Target, the CUB domain of mouse low-density lipoprotein receptor-related protein 10: CEAPPAVLSEVQGTLQRPLGRDSRSSPANCTWVILGSKDQTVTVRFQKLHLACGSEHLILHSPLQPPISLCEAPSGPLQLPGGNVTITYSYAGARAPMGQGFLLTYSQD

Starting binder, a nanobody (VHH) of 115 residues: QLQLVESGGGLVQAGGSMRLSCAASRNIAKFLVGWHRQAPGKQRELVAKIFLDTILYADSVKGRFTISRDNTKNTVYLQMNSLKVEDTAVYYCAATELLEHNTYWGQGTQVTVSS

The site spans several strands of the target and their adjoining loops. The strands present a hydrophobic surface of Val7, Val33 and Leu35, with Pro5 alongside, and His61 and Asn84 offer more polar contacts. The nanobody covers the hydrophobic surface mainly with CDR2, while CDR1 reaches the target's Asn84 and CDR3 its His61. Residues are numbered sequentially along each chain, not by an antibody scheme.

All structures and binding outcomes described here are predicted, not measured. Each candidate is built on the current lead, initially the starting binder, and is compared with it.

## Candidate 1: K30Y

Lys30, in the binder's CDR1, has no lasting contact with the target. The short version for K30Y is that predicted binding is much worse. The variant cannot be placed reliably on the target, and the contacts do not explain why. An aromatic ring here may alter the shape of the loop.

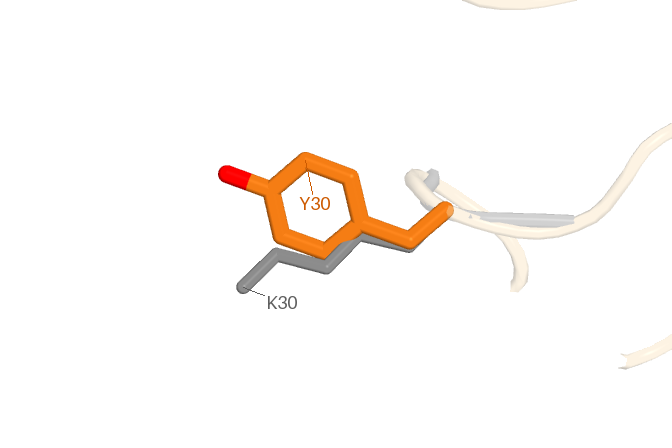
K30Y overlaid on the lead's pose, with the old side chain gray and the new one orange; target residues, blue in close-ups, are too distant to appear. These views use one predicted model apiece and draw its polar contacts as dashes; some don't hold up in repeat predictions, and the text doesn't count them.

## Candidate 2: L32G

Leu32 of CDR1 rests against the target's Leu35 and Asn84. There is reason to expect that L32G makes binding far weaker. No dependable bound arrangement emerges. Glycine removes the side chain and loosens the backbone, so it probably costs both hydrophobic contact and loop order.

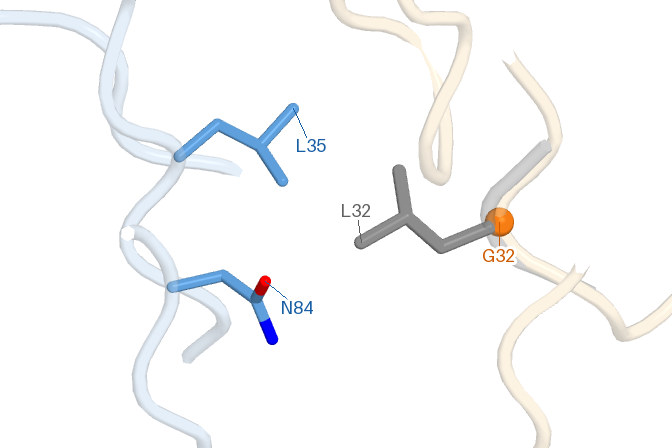
L32G superposed on the lead's pose, beside target Leu35 and Asn84.

## Candidate 3: Y57R

Tyr57 lies in CDR2 but does not consistently touch the target. According to the prediction, Y57R makes the binder about as good at holding the target as before. The arginine is also out of contact, which may be why a positive charge can replace an aromatic ring. The substitution is not carried forward.

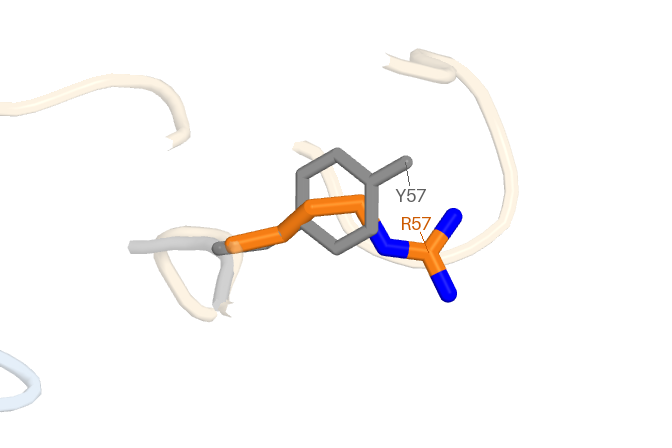
Y57R, with no target residue near enough to be drawn.

## Candidate 4: F51R

Phe51 of CDR2 lies across the target's Pro5, Val7, Val33 and Leu35. F51R is predicted to leave the binder holding the target much less tightly. The variant has no well-defined position on the target. A likely cause is that this nonpolar patch offers nothing to compensate for burying arginine's charge.

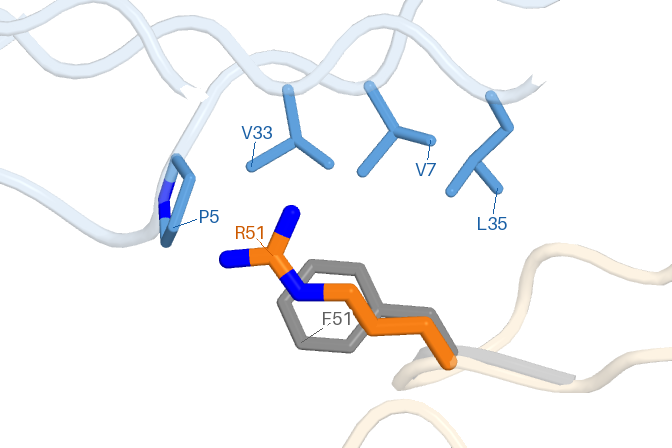
F51R overlaid on the lead's pose, with target Pro5, Val7, Val33 and Leu35.

## Candidate 5: L99F

In CDR3, Leu99 leans on the target's His61. For L99F, the prediction in brief is little change in binding. The phenylalanine lies against the target's Thr86 and Thr88 instead, apparently trading one contact surface for another of similar worth. The starting binder remains the current lead.

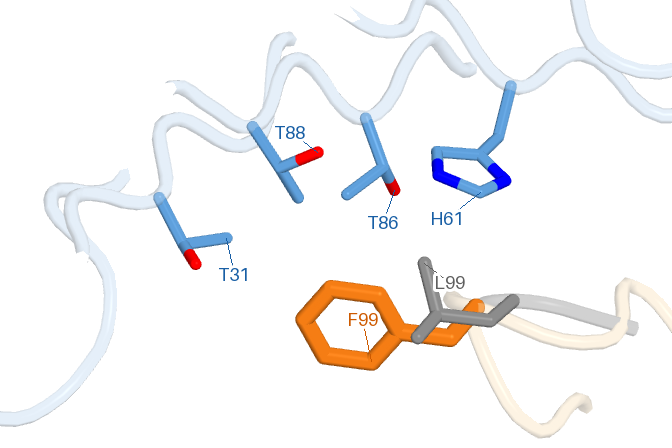
L99F among target Thr31, His61, Thr86 and Thr88.

## Candidate 6: L56F

Leu56 of CDR2 touches the target's Ser9 and Leu35. L56F can be expected to weaken binding greatly. The modelled complex is too uncertain to assign new contacts. Since both side chains are hydrophobic, the difficulty is probably shape: a broad, rigid ring may not fit where leucine does.

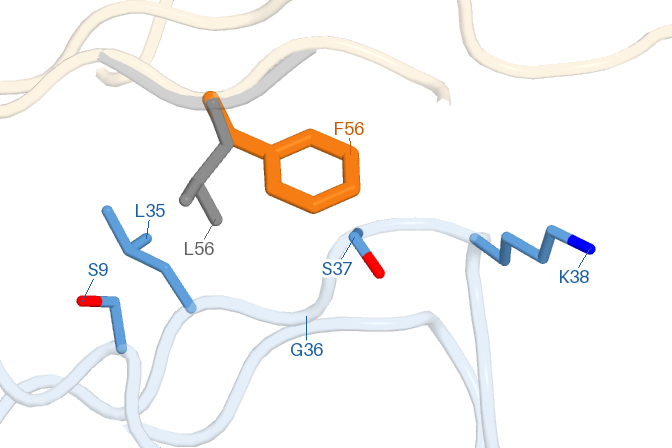
L56F superposed on the lead's pose, near target Ser9 and Leu35 to Lys38.

## Candidate 7: K30L, F51Y and L56Y

The binder's Lys30 has no regular partner, whereas Phe51 covers the target's hydrophobic patch and Leu56 meets target Ser9 and Leu35. According to the prediction, these substitutions make the binder far worse at holding the target. No reliable binding mode results. Tyr56 may share the problem inferred for Phe56, and Tyr51 brings a hydroxyl toward a nonpolar surface, but the effects cannot be separated.

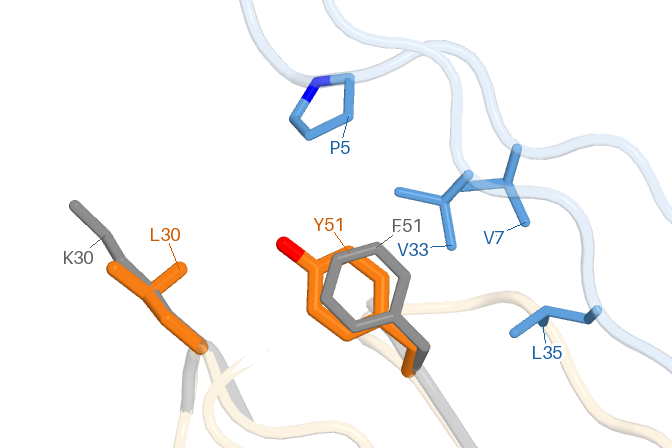
F51Y and K30L overlaid on the lead's pose, with target Pro5, Val7, Val33 and Leu35.

## Candidate 8: T54A

Thr54 of CDR2 sits against the target's Val7 and Leu35. T54A probably leaves the binder less tightly bound, by the computed comparison. Its placement on the target becomes uncertain. Alanine lacks threonine's branching methyl and hydroxyl groups, so it may fill the space less well or give the CDR2 turn less support.

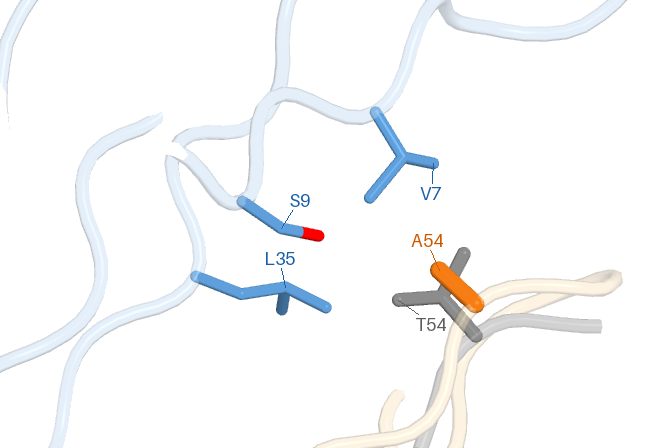
T54A beside target Val7, Ser9 and Leu35.

## Candidate 9: F51L

Leucine replaces the binder's Phe51, whose ring touches target Pro5, Val7, Val33 and Leu35. In short, F51L gives better predicted binding, and this candidate becomes the current lead. Leu51 gives up Pro5 but keeps the rest of the patch. In CDR3, the backbone of Leu98 gains a hydrogen bond to target Thr86, and His101 gains one to the backbone of target His61. In this sequence background, the smaller side chain may let CDR3 settle more favorably.

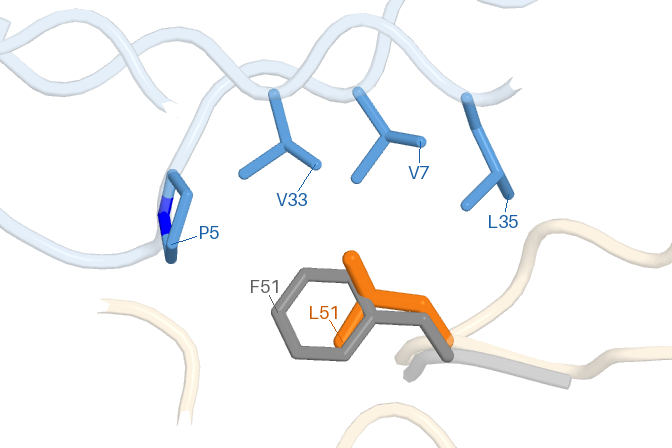
F51L against target Pro5, Val7, Val33 and Leu35.

## Candidate 10: L52W, L56Y and H101N

In the current lead, Leu52 of CDR2 touches target Pro5, and Leu56 touches target Ser9, Leu35 and Ser37. The binder's His101 lies along the target's His61, Ser62 and Pro63, hydrogen bonding to the His61 backbone. There is reason to expect much weaker binding from this combination. No credible complex is obtained. The larger rings may crowd CDR2, and asparagine offers less surface than histidine, although no one substitution can be blamed.

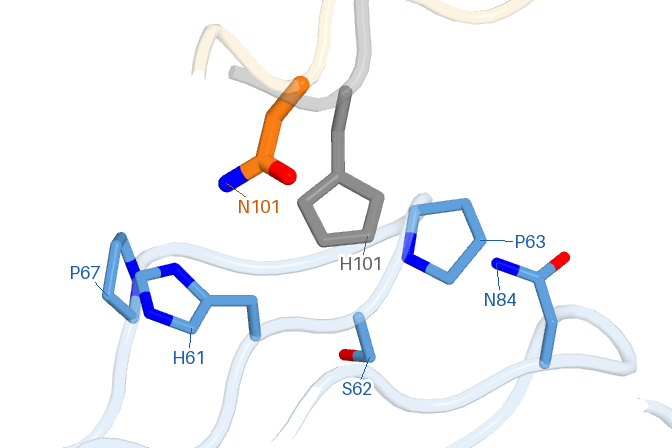
H101N superposed on the lead's pose, with target His61, Ser62, Pro63, Pro67 and Asn84.

## Candidate 11: T54Y

The binder's Thr54 now contacts the target at Val7. The prediction is that T54Y makes the binder much worse at holding the target. Where the tyrosine would sit is unresolved. Taken with T54A, this suggests a position suited to threonine's size and shape, with little room for a large ring.

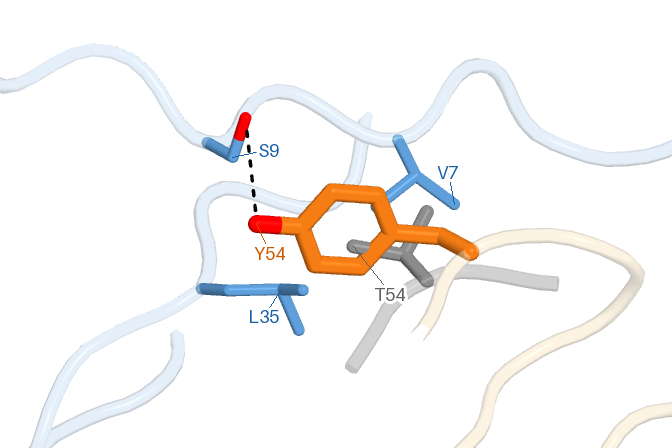
T54Y beside target Val7, Ser9 and Leu35.

## Candidate 12: L32D

Leu32 of CDR1 still meets the target's Leu35 and Asn84. L32D is expected to leave the binder far less tightly bound. The variant finds no trustworthy placement. Aspartate would put a charge beside the target's Leu35, and, as with glycine, the loss of a sizeable nonpolar side chain is a plausible cause.

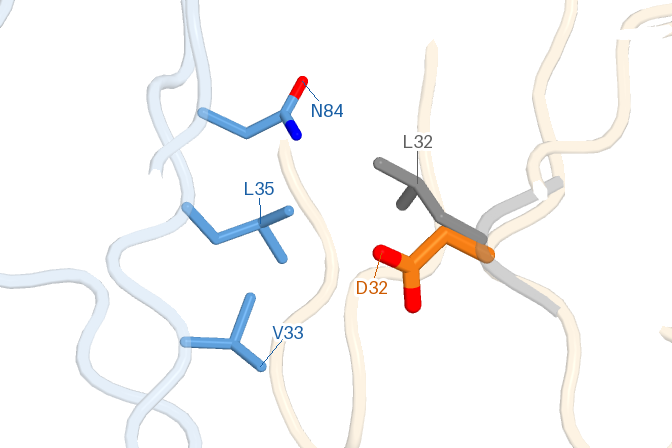
L32D overlaid on the lead's pose, with target Val33, Leu35 and Asn84.

## Candidate 13: F31L

Phe31 of CDR1 makes no persistent contact with the target. The short version for F31L is much better predicted binding, and it joins F51L in the current lead. Leu31 also stays out of the interface. Elsewhere, the binder's His101 moves its hydrogen bond from the backbone of target His61 to that of Asn84, and binder Leu56 loses target Ser9. These shifts do not readily explain so large a gain, which may arise indirectly from how CDR1 folds.

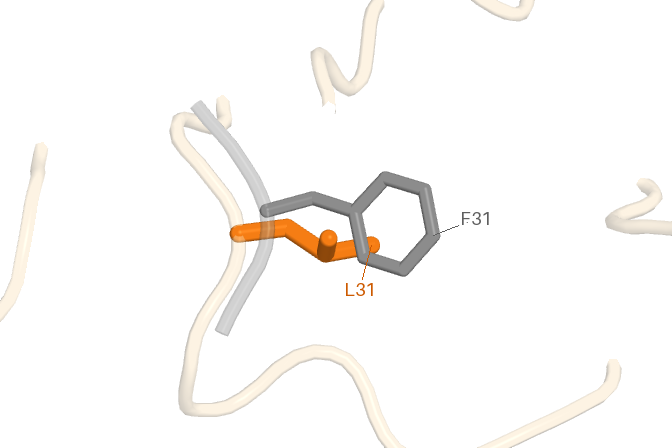
F31L, with no target residue close enough to appear.

## Candidate 14: L32A, L99I and H101Y

The binder's Leu32 contacts target Leu35, and its Leu99 contacts target His61 and Thr86. Its His101 lies along target His61 to Pro63 and bonds to the Asn84 backbone. Together, these substitutions are expected to make binding far weaker.

Ala32 only grazes target Leu35 and Asn84, and Ile99 keeps His61 but loses Thr86. Tyr101 hydrogen bonds to the target backbone at His61, Asn84 and Thr86, and binder Leu51 picks up target Leu35. The added bonds evidently do not secure a better result. Lost packing at position 32 would agree with the earlier variants there, but it is not isolated here.

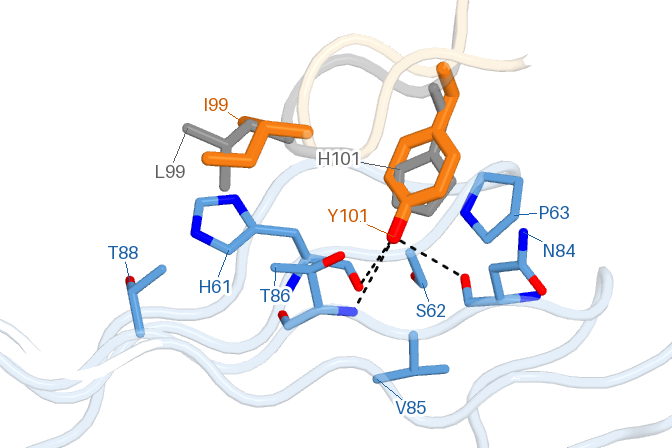
H101Y and L99I with target His61 to Pro63, Asn84 to Thr86, and Thr88.

## Candidate 15: L51F

The binder's Leu51, which touches target Val7 and Val33, reverts to phenylalanine. According to the prediction, L51F makes the binder much worse at holding the target. The ring adds contact with target Leu35, but the binder's Lys49 loses its own contact with that residue. Binder His101 also switches its hydrogen bond from the target's Asn84 backbone back to His61. In this background, the larger side chain may shift how the surrounding loops sit.

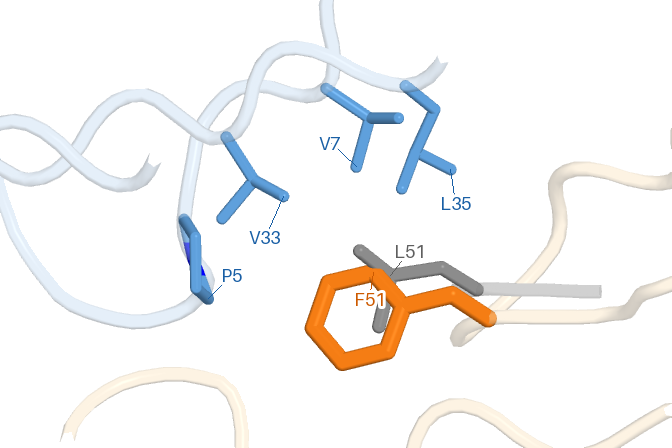
L51F against target Pro5, Val7, Val33 and Leu35.

## Candidate 16: L51Y, T54V and H101F

In the current lead, Leu51 meets target Val7 and Val33, Thr54 meets target Val7 and Leu35, and His101 bonds to the target's Asn84 backbone. The combination is predicted to leave the binder much less tightly bound. Tyr51 and Val54 keep the same partners, while Phe101 touches target His61 to Pro63, Asn84 and Val85 without the hydrogen bond. Since packing largely survives, altered polarity may be responsible, but each substitution adds or removes a polar group.

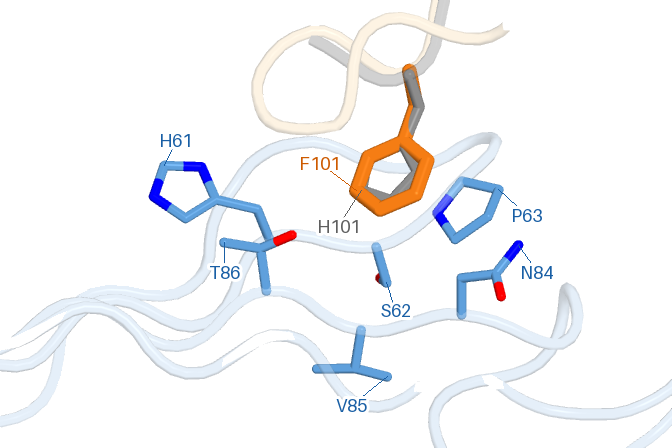
H101F with target His61 to Pro63 and Asn84 to Thr86.

## Candidate 17: K49T, L56M and H101Y

Lys49 of CDR2 lies against target Leu35 and hydrogen bonds to Asn84 and the Gly36 backbone. The binder's Leu56 touches target Leu35 and Gly36, and its His101 bridges target His61 to Pro63 and the Asn84 backbone. In brief, predicted binding is far worse. The complex is too poorly defined to show new contacts. Threonine is probably too short to reach lysine's partners, though the other substitutions may contribute.

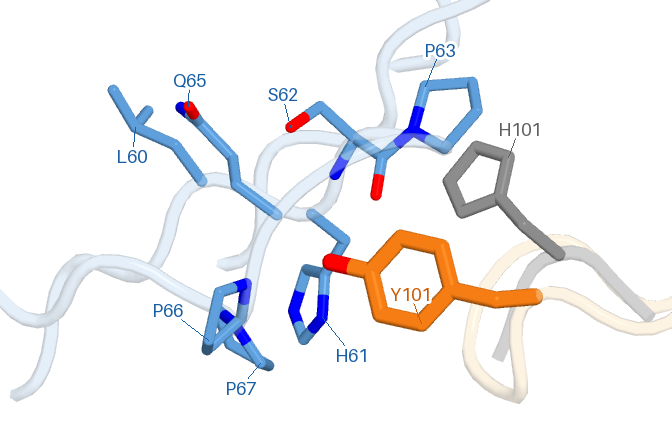
H101Y superposed on the lead's pose, with target Leu60 to Pro63 and Gln65 to Pro67.

## Candidate 18: L51F, I55A and E97D

The binder's Leu51 rests on target Val7 and Val33, while Ile55 of CDR2 and Glu97 of CDR3 have no stable target partners. There is reason to expect that these substitutions make binding stronger, and all are carried into the current lead.

Phe51 spans target Pro5, Val7, Val33 and Leu35, and Ala55 and Asp97 remain out of contact. The binder's Lys49 exchanges its contact with target Leu35 for a salt bridge to Asp39. In CDR3, the Leu99 backbone gains a hydrogen bond to target His61, and His101 now presses against target Asn84. Because L51F alone is strongly unfavorable on the same lead, I55A, E97D or both appear to change how the ring is accommodated, perhaps by adjusting the loops.

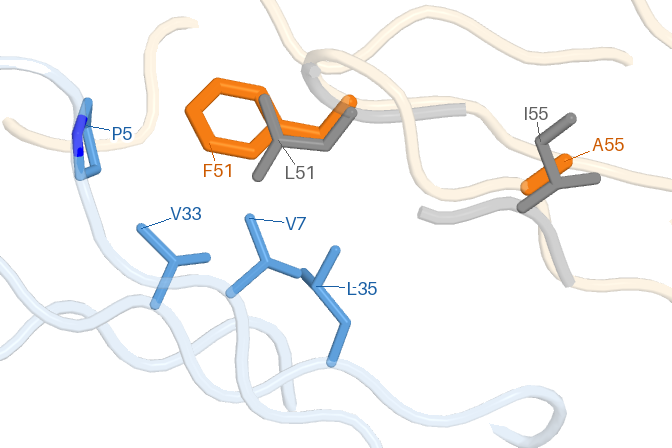
L51F and I55A with target Pro5, Val7, Val33 and Leu35.

## Candidate 19: F51V, T54V and H101F

The binder's Phe51 covers the hydrophobic patch, its Thr54 touches target Val7, and its His101 bonds to the target backbone at His61 and Asn84. According to the prediction, this combination makes the binder far worse at holding the target, and it is not kept. No convincing bound structure emerges. Val51 may be too short to cover the patch, and neither Val54 nor Phe101 can form side-chain hydrogen bonds, but their separate costs are unknown.

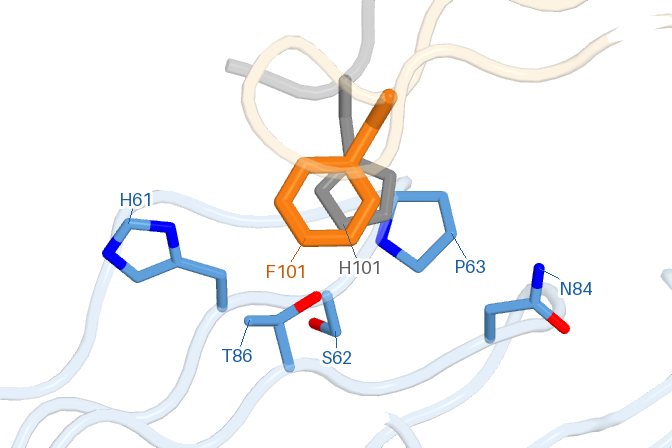
H101F beside target His61, Ser62, Pro63, Asn84 and Thr86.

## The best design and what the target favors

The best design of the series is candidate 18: QLQLVESGGGLVQAGGSMRLSCAASRNIAKLLVGWHRQAPGKQRELVAKIFLDTALYADSVKGRFTISRDNTKNTVYLQMNSLKVEDTAVYYCAATDLLEHNTYWGQGTQVTVSS

It differs from the starting binder by F31L, I55A and E97D, position 51 having returned to phenylalanine. Its predicted binding is far better than that of the start, and its interface is modelled with confidence, although none of the changed residues steadily touches the target.

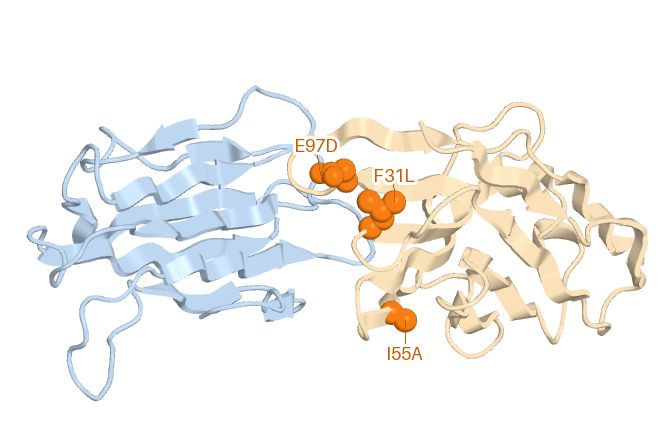
The whole final complex, with the target pale blue, the binder pale orange and the side chains changed by F31L, I55A and E97D as orange spheres.

The predictions favor a closely fitted nonpolar cover over the target's Pro5, Val7, Val33 and Leu35. Binder position 51 is central and takes phenylalanine or leucine, depending on the rest of the sequence. Around it, Leu52 meets target Pro5, the compact Thr54 meets target Val7, and Leu56 lies along target Leu35 to Ser37. Leucine is also preferred at binder position 32, beside target Asn84.

At the polar rim, the favored design uses the long, charged Lys49 to reach the target's Gly36, Asp39 and Asn84, and framework Asp59 to pair with target Lys38. In CDR3, Leu98 and Leu99 combine packing with hydrogen bonds from their backbones to target Thr86 and His61, respectively, and position 99 tolerates phenylalanine in the starting binder. His101 supplies a ring that both packs and bonds to the target backbone, although its replacements are tested only in combinations.

The predictions disfavor arginine at binder position 51, glycine or aspartate at 32, alanine or tyrosine at 54, and an aromatic ring at 56. Loop positions outside the interface also need care, since tyrosine at 30 is strongly disfavored and leucine at 31 strongly favored. Overall, they favor keeping the hydrophobic center and its polar anchors while refining the loop residues that support them.